# Reshaping a nanobody against a clostridial ribonuclease H

A bulky tryptophan stood out on a helix of the target, ribonuclease H from Clostridia. That helix and a neighbouring strand formed the site for a nanobody binder. Nothing was measured at the bench: all structures and effects on binding were computed.

Target sequence: MKVNIYLETDKQCQACIQRKYGYVIEIMHHGQIVTREGFGCVVSTYHQCNLQALAEALARFHSSCEICIHTKDTFVASRVLRISDLAAGGFKDTKGNEIKNADEWRKVYQPIDRLKLEVSSSAGTHSYSQWLQEEMIKHGDS

Starting nanobody: DVQLVESGGGLVQPGGSLRLSCAASESISSIPLLAWYRQGPGEQRELVAVIFGSGFEKYADSVKGRFTISRDNAKNMVYLLMSNLRPEDTAVYYCNRNAGSPWGQGTQVTVSS

Computed backbone of the complex, before any changes:
């Protein structure tokens, strides 16, 4: 079973500020499409916001599958592919210090390890980018 | 949940055109994806076209260049414009938002000389 996770945020600046995020989980099963969506807000950096969205999406998984993570955040897209290596190193750099955003990466890693998820990624604008941004505005104004 | 009702099917000659409609009982603007499927005699249901909330469109290779999916959020309608129809396009056509939703009755399209 192949599953796509699409992430988006309302703001892409690097400051630690209040941000909105959203995700879409897309499942192709027996020629049918199923989607699940979620939204939230957080006071964080851009990367932390994308990791929050990813962790919340992954928390909804209950079985092993292949996942592809779609995000404009090239840092998240690149690093998630090596998350098992990061975990094997205790989420620490070569000097023994915790890597940046180690706590966020641990939250992403837990379901990946528990469910033995096979991970790939795609960086850039995706099929849900505009819809997620529009929906984030509605959730903030409601 | 949103109820989706298909209509606009019929008998048409090869090379002809037909527009299918899918009427929603509620607003579709907050639905991330709507799709048309079809099922030919003795075949499994197959995905034909997808329209995302963003307006992005995706098509099965067999219909690319001949079919156009669209949505009208103000009217709560999804359309499938079918052009240059072929006998192999003969099927019951269904509109759906996701696999968890019940399938409607569909609308029959028959392409025959």
């Amino acid at each position: 079973m192949k599953v796509n996770i699409y992430l988006e945020t309302d703001k892409q600046c690097q400051a630690c500020i209040q941000r909105k995020y959203g995700y879409v989980i897309e499942i192709m099963h027996h020629g049918q499409i199923v989607t699940r969506e979620g939204f939230g807000c957080v006071v964080s950096t851009y990367h932390q916001c994308n990791l929050q969205a990813l962790a919340e999406a992954l928390a909804r998984f209950h079985s092993s599958c292949e996942i592809c993570i779609h995000t404009k955040d090239t840092f998240v897209a690149s690093r998630v592919l090596r998350i098992s290596d990061l975990a094997a190193g205790g989420f620490k750099d070569t000097k023994g210090n915790e890597i940046k955003n180690a706590d966020e990466w641990r939250k992403v890693y837990q379901p990946i390890d528990r469910l033995k998820l096979e991970v790939s990624s795609s960086a850039g604008t995706h099929s849900y980018s505009q819809w997620l941004q529009e929906e984030m505005i509605k959730h903030g104004d409601s | 949940d949103v109820q989706l009702v298909e209509s606009g099917g019929g008998l048409v000659q090869p090379g002809g055109s037909l527009r299918l409609s899918c009427a929603a009982s509620e607003s579709i603007s907050s639905i991330p994806l709507l799709a048309w499927y079809r099922q030919g005699p003795g075949e499994q249901r197959e995905l034909v076209a997808v329209i995302f909330g963003s307006g992005f469109e995706k098509y099965a290779d067999s219909v690319k260049g001949r079919f156009t999916i669209s949505r009208d959020n103000a009217k709560n309608m999804v359309y499938l414009l079918m052009s240059n129809l072929r006998p192999e396009d003969t099927a019951v056509y269904y509109c759906n938002r996701n696999a968890g939703s019940p399938w409607g009755q569909g609308t029959q399209v028959t392409v025959s000389s």

Residues are numbered sequentially along each chain, without an antibody scheme. Each candidate was made by swapping binder residues in the incumbent, the best design so far.

## 1. Leu33 to Ile

The binder's Leu33, in CDR1, rested against the target's Ile33. The change to isoleucine was predicted to hurt binding badly, and leucine stayed. No reliable pose emerged, so new contacts could not be read. Isoleucine branches closer to the backbone, which suggested that shape mattered here as well as hydrophobicity.

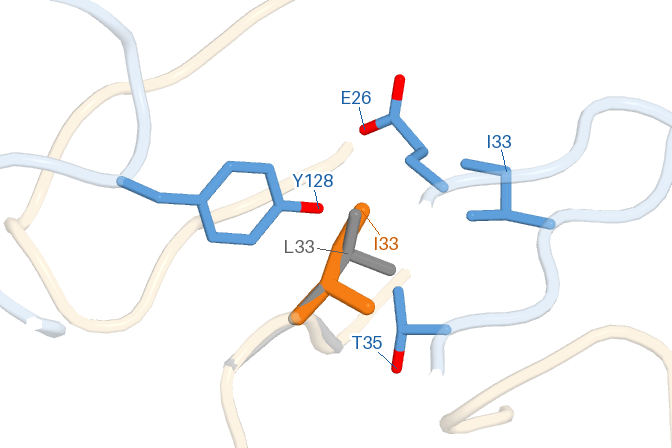
Leu33 to Ile, overlaid on the earlier pose, with the old side chain gray, the new one orange, and target Glu26, Ile33, Thr35 and Tyr128 blue. Here and below, any dashes link polar atoms that lie close in one sampled model; only those that persist from model to model count as bonds in the text.

## 2. Ile31 to Phe

Ile31 of CDR1 only grazed the target's Trp131. Once phenylalanine was introduced, the nanobody became a tighter binder in the model, and this candidate became the incumbent.

Phe31 made a backbone hydrogen bond to that tryptophan. Binder Leu47 and Asn98 gained hydrogen bonds to the target backbone at Gly31 and Thr35, respectively, and binder Leu33 reached target Thr35, although framework Trp103 left target Gln32. The ring may have helped by reseating the loop and its surroundings.

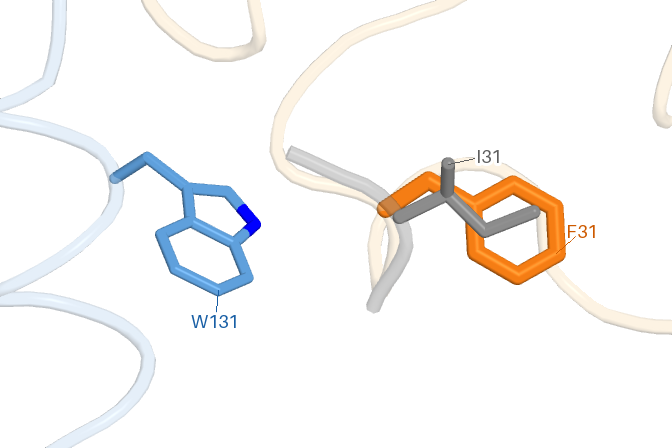
Ile31 to Phe, beside target Trp131.

## 3. Phe56 to Tyr

Phe56 of CDR2 lay against the target's Ser127. With tyrosine in place, predicted binding was maintained, and the incumbent stood. The new ring kept the same contact, so its added hydroxyl apparently found nothing useful to do.

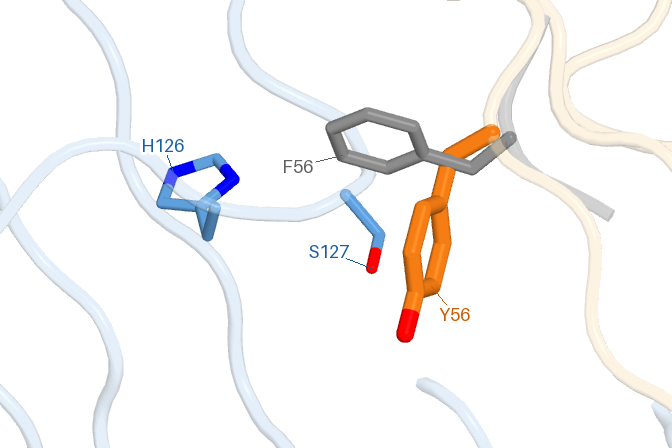
Phe56 to Tyr, near target His126 and Ser127.

## 4. Ser29 to Asn and Ser54 to Tyr

Ser29 of CDR1 hydrogen-bonded through its backbone to target Trp131, while Ser54 of CDR2 bonded to the backbone of target Ser127. The double change hurt modelled binding and was dropped.

Asn29 kept its backbone bond. Tyr54 traded its bond for packing against target Gln130, Trp131 and Glu134, and binder Leu47 met target Ile33. A large ring may have sat awkwardly against the helix, though neither swap was tested alone.

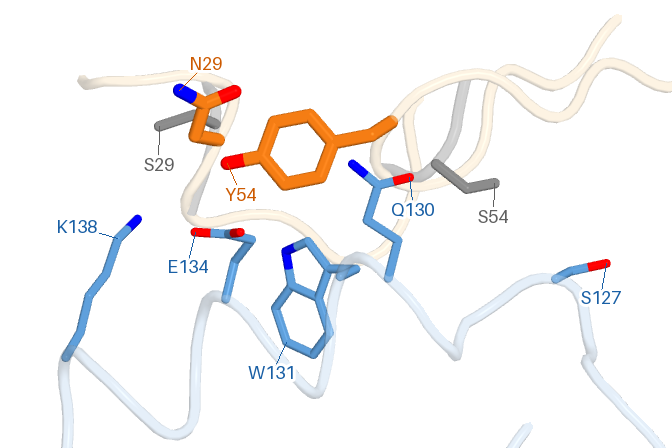
Ser54 to Tyr and Ser29 to Asn, with target Ser127, Gln130, Trp131, Glu134 and Lys138.

## 5. Arg97 to His

Arg97 of CDR3 had no lasting contact with the target. Once histidine replaced it, the nanobody was predicted to bind more tightly, and the swap was carried forward.

His97 had no lasting contact either. Elsewhere, binder Leu47 gained packing against target Ile33, while binder Leu33 lost touch with target Thr35. These shifts did not clearly explain the gain.

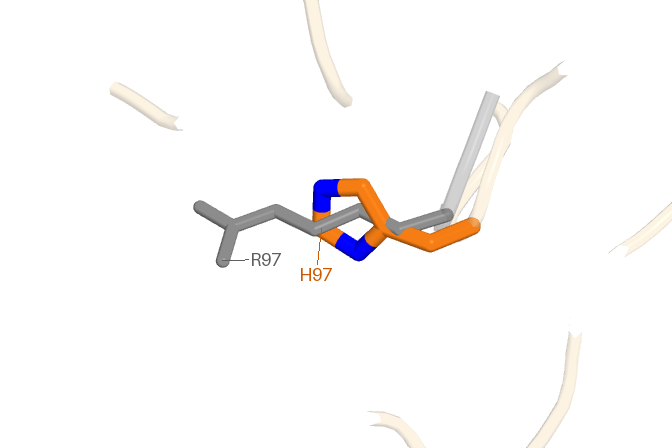
Arg97 to His, with no target residue near enough to draw.

## 6. Ser30 to Gly and Phe52 to Tyr

Ser30 of CDR1 brushed target Trp131 and Glu135, and Phe52 of CDR2 pressed against target Ser127 and Tyr128. With both swaps applied, computed binding stayed about level, and neither was kept.

Tyr52 preserved the ring's contacts. Gly30 gained a backbone hydrogen bond to target Trp131 as binder Ser29 lost its own, and binder Ser54 exchanged its bond to target Ser127 for contact with target Gln130. Gains and losses may have cancelled.

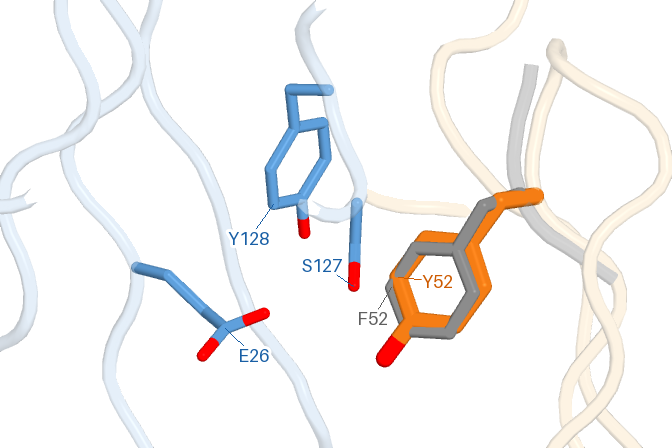
Phe52 to Tyr, among target Glu26, Ser127 and Tyr128.

## 7. Leu33 to Glu and Gly100 to Asn

Binder Leu33 now nestled against target Ile33 and Tyr128, while Gly100 of CDR3 skimmed target Val34. The paired change severely hurt predicted binding and was discarded.

The candidate had no trustworthy pose. Placing a carboxylate among hydrophobic side chains strips it of water, a plausible cost here, but a share for Asn100 could not be excluded.

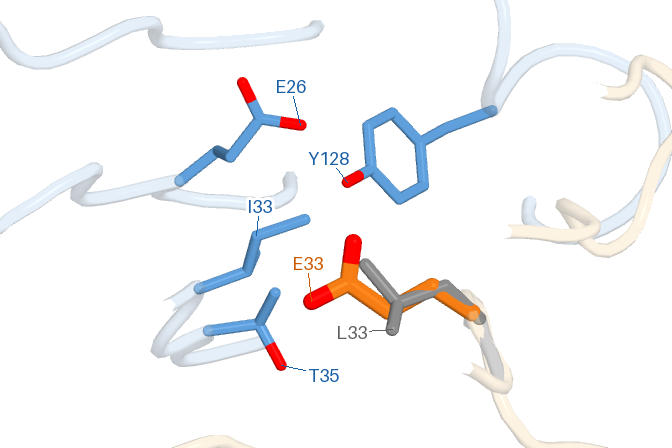
Leu33 to Glu, overlaid on the earlier pose, with target Glu26, Ile33, Thr35 and Tyr128.

## 8. Ser29 to Thr and Ser54 to Asn

Binder Ser29 hydrogen-bonded to target Lys138 and, through its backbone, to target Trp131. Binder Ser54 still bonded to the backbone of target Ser127. Once both swaps were introduced, the nanobody became a tighter predicted binder and took over as incumbent.

Thr29 kept only the backbone bond, Asn54 gave up its bond to lean on target Gln130, and binder Val50 packed against target Ile33. Better packing perhaps outweighed the lost hydrogen bonds, although credit could not be divided between the swaps.

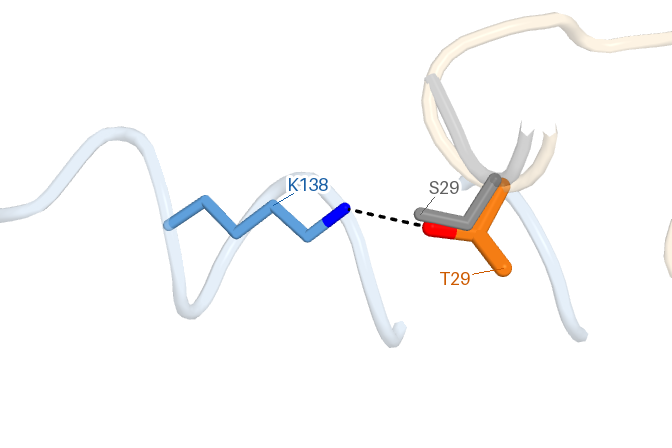
Ser29 to Thr, near target Lys138.

## 9. Pro32 to Val

Pro32 of CDR1 bridged the target's strand and helix, touching Thr35, Glu37, Tyr128 and Trp131. With valine there, expected binding was sharply reduced, so proline remained.

Val32 reached target Val24 in place of Glu37, and binder Asn54 bonded to target Ser127. However, binder Thr29 lost its bond to target Trp131, and binder Leu33 and Asn98 stopped packing against target Tyr128 and Val34, respectively. Proline's ring restricts the backbone and probably held the loop in a shape that placed its neighbours well.

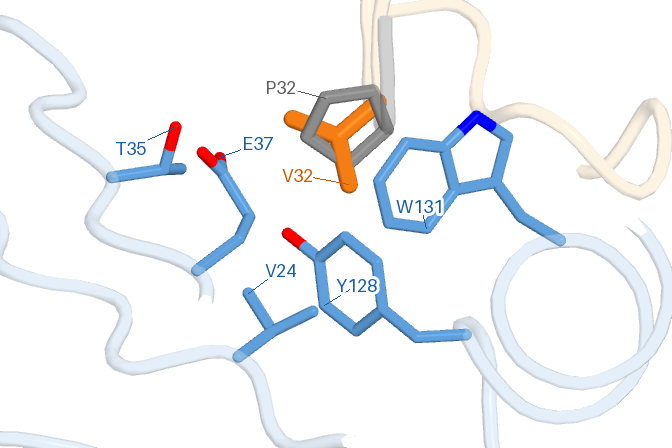
Pro32 to Val, with target Val24, Thr35, Glu37, Tyr128 and Trp131.

## 10. Ser30 to Lys and Asn98 to Asp

Binder Ser30 lightly touched target Trp131, Glu135 and Lys138. Asn98 of CDR3 lay against target Val34 and hydrogen-bonded to target Thr35. The combined change was neutral for modelled binding, and the incumbent held.

Lys30 remained peripheral. Asp98 formed a salt bridge with target Arg36 and still bonded to the backbone of target Thr35, but no longer to its side chain. Binder Val50 also slipped off target Ile33, and these losses may have offset the new charge pair.

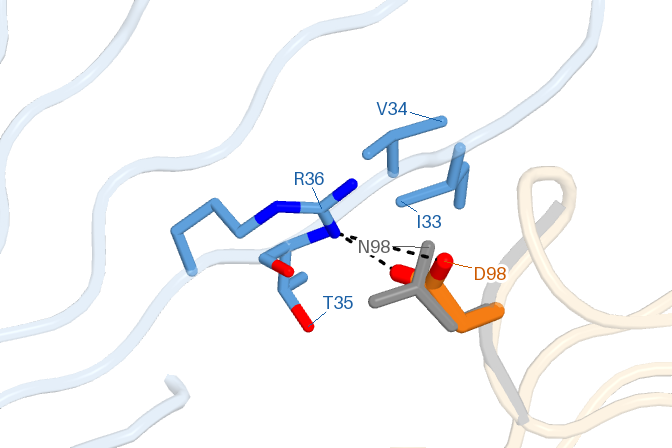
Asn98 to Asp, alongside target Ile33, Val34, Thr35 and Arg36.

## 11. Phe52 to Leu

The ring of binder Phe52 covered target Ser127 and Tyr128. Once leucine was introduced, the nanobody became a weaker binder by prediction, and phenylalanine was retained.

Leu52 touched only the tyrosine, from which binder Leu33 drew away, although binder Asn54 gained a bond to the backbone of target Ser127. Since Tyr52 had been tolerated in candidate 6, a broad aromatic face seemed to suit this position.

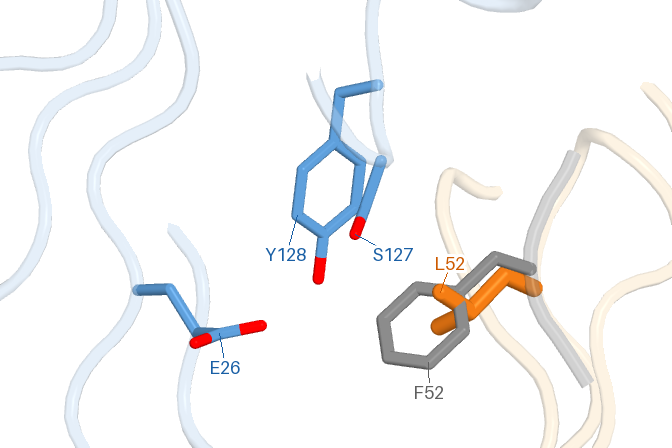
Phe52 to Leu, facing target Glu26, Ser127 and Tyr128.

## 12. Ser30 to Arg and Gly100 to Asp

Binder Ser30 made only glancing contact with the target helix, as binder Gly100 did with target Val34. With the pair applied, computed binding was enhanced, and both swaps entered the incumbent.

Arg30 merely brushed target Trp131 and Glu135, whereas Asp100 packed against target Val34 and formed a salt bridge with target Arg36. Unlike in candidate 10, that bridge cost no other contacts. It offered a plausible explanation, though Arg30 might also have contributed.

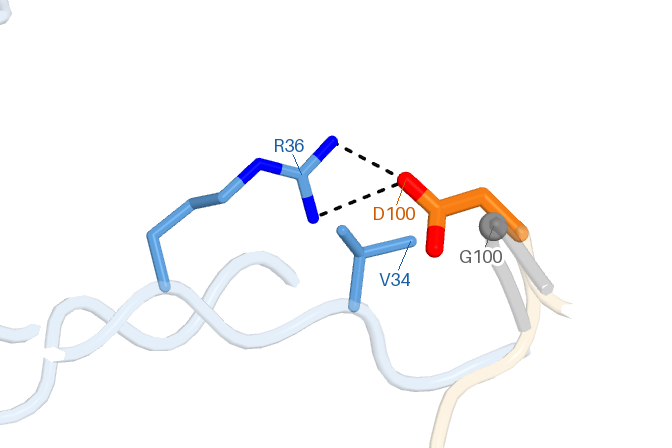
Gly100 to Asp, beside target Val34 and Arg36.

## 13. Pro32 to Ile and Asp100 to Gly

Binder Pro32 sat against target Glu37, Tyr128 and Trp131, while binder Asp100 engaged target Val34 and Arg36. This change was predicted to hurt binding greatly and was rejected.

Ile32 added contact with target Val24, and binder Asn98 engaged target Thr35 more closely. But the salt bridge vanished, as did backbone bonds from binder Thr29 and Phe31 to target Trp131 and from binder Leu47 to target Gly31. Removing proline probably unsettled CDR1 again, with the lost charge a possible further cost.

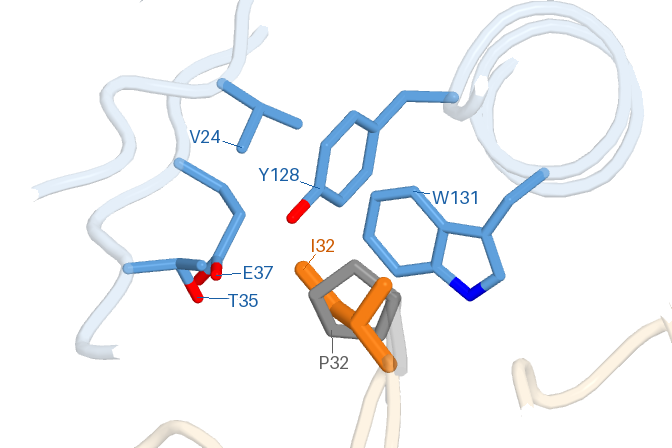
Pro32 to Ile, with target Val24, Thr35, Glu37, Tyr128 and Trp131.

## 14. Phe31 to Ser and Leu33 to Asn

Binder Phe31 bonded through its backbone to target Trp131, and binder Leu33 packed against target Ile33 and Tyr128. Once both polar residues were introduced, the nanobody became a far weaker binder in the model, leaving the incumbent in place.

Ser31 only grazed the tryptophan, and Asn33 traded packing for a hydrogen bond to the tyrosine. Binder Arg30 took over the backbone bond from Thr29 but came near the like-charged target Lys138. Lost hydrophobic bulk was a likely cause, though neither swap was isolated.

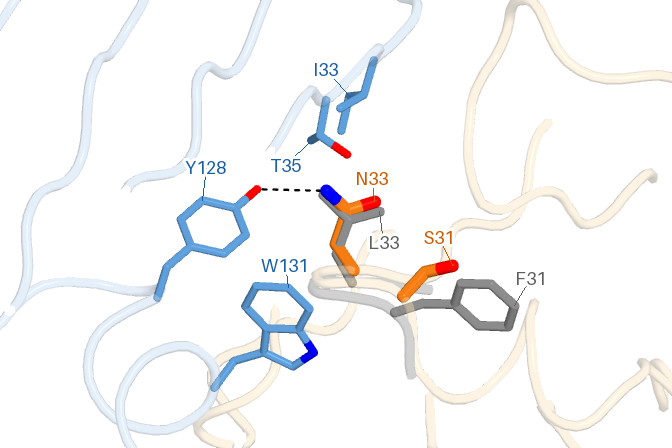
Leu33 to Asn and Phe31 to Ser, with target Ile33, Thr35, Tyr128 and Trp131.

## 15. Asp100 to Val

Binder Asp100 touched target Val34 and paired with target Arg36. With valine substituted, predicted binding was greatly reduced, and aspartate stayed.

Val100 kept the packing but could not form the salt bridge. Binder Val50 also left target Ile33, and binder Asn98 lost its bond to the side chain of target Thr35. The charge probably mattered, but since glycine had served in earlier incumbents, valine's branched shape may have carried its own penalty.

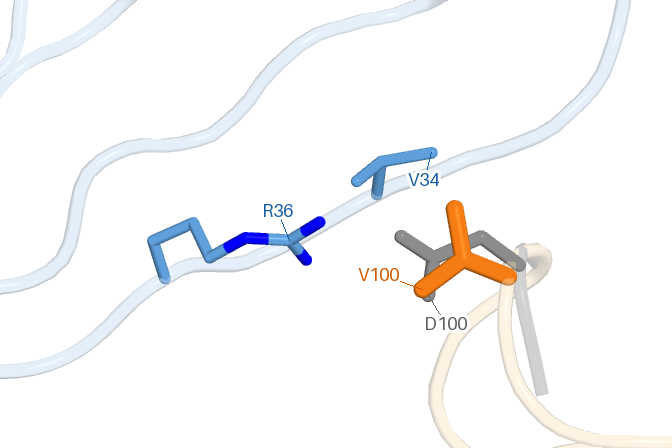
Asp100 to Val, next to target Val34 and Arg36.

## What the predictions favored

Candidate 12 was the best design overall, with a confidently modelled interface and far better predicted binding than the start. It carried Ser29 to Thr, Ser30 to Arg, Ile31 to Phe, Ser54 to Asn, Arg97 to His and Gly100 to Asp.

Final nanobody: DVQLVESGGGLVQPGGSLRLSCAASESITRFPLLAWYRQGPGEQRELVAVIFGNGFEKYADSVKGRFTISRDNAKNMVYLLMSNLRPEDTAVYYCNHNADSPWGQGTQVTVSS

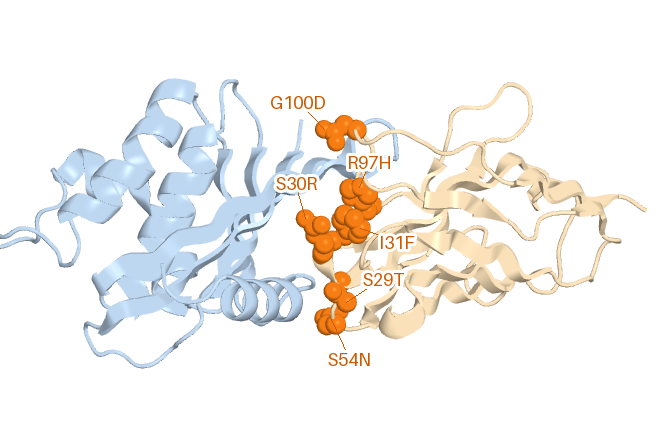
The whole final complex, with the target pale blue, the binder pale orange and side chains that differ from the start as orange spheres.

Around the target's Ile33, Tyr128 and Trp131, the predictions favored a binder with rigid Pro32, hydrophobic Leu33 and aromatic rings at 31 and 52, its CDR1 backbone bonding to the tryptophan. Along the target's strand and adjoining loop, binder Tyr37, Leu47, Asn98 and Ala99 supplied hydrogen bonds, and an acidic side chain at 100 complemented target Arg36. Histidine was preferred to arginine at binder position 97 for unclear reasons, and Thr29 with Asn54 was favored as a pair.

The predictions disfavored replacing the binder's Pro32, shrinking the ring at 52 to leucine, or putting valine at 100. Every candidate that gave up Leu33, whether for a differently branched, polar or charged side chain, was expected to bind far more weakly.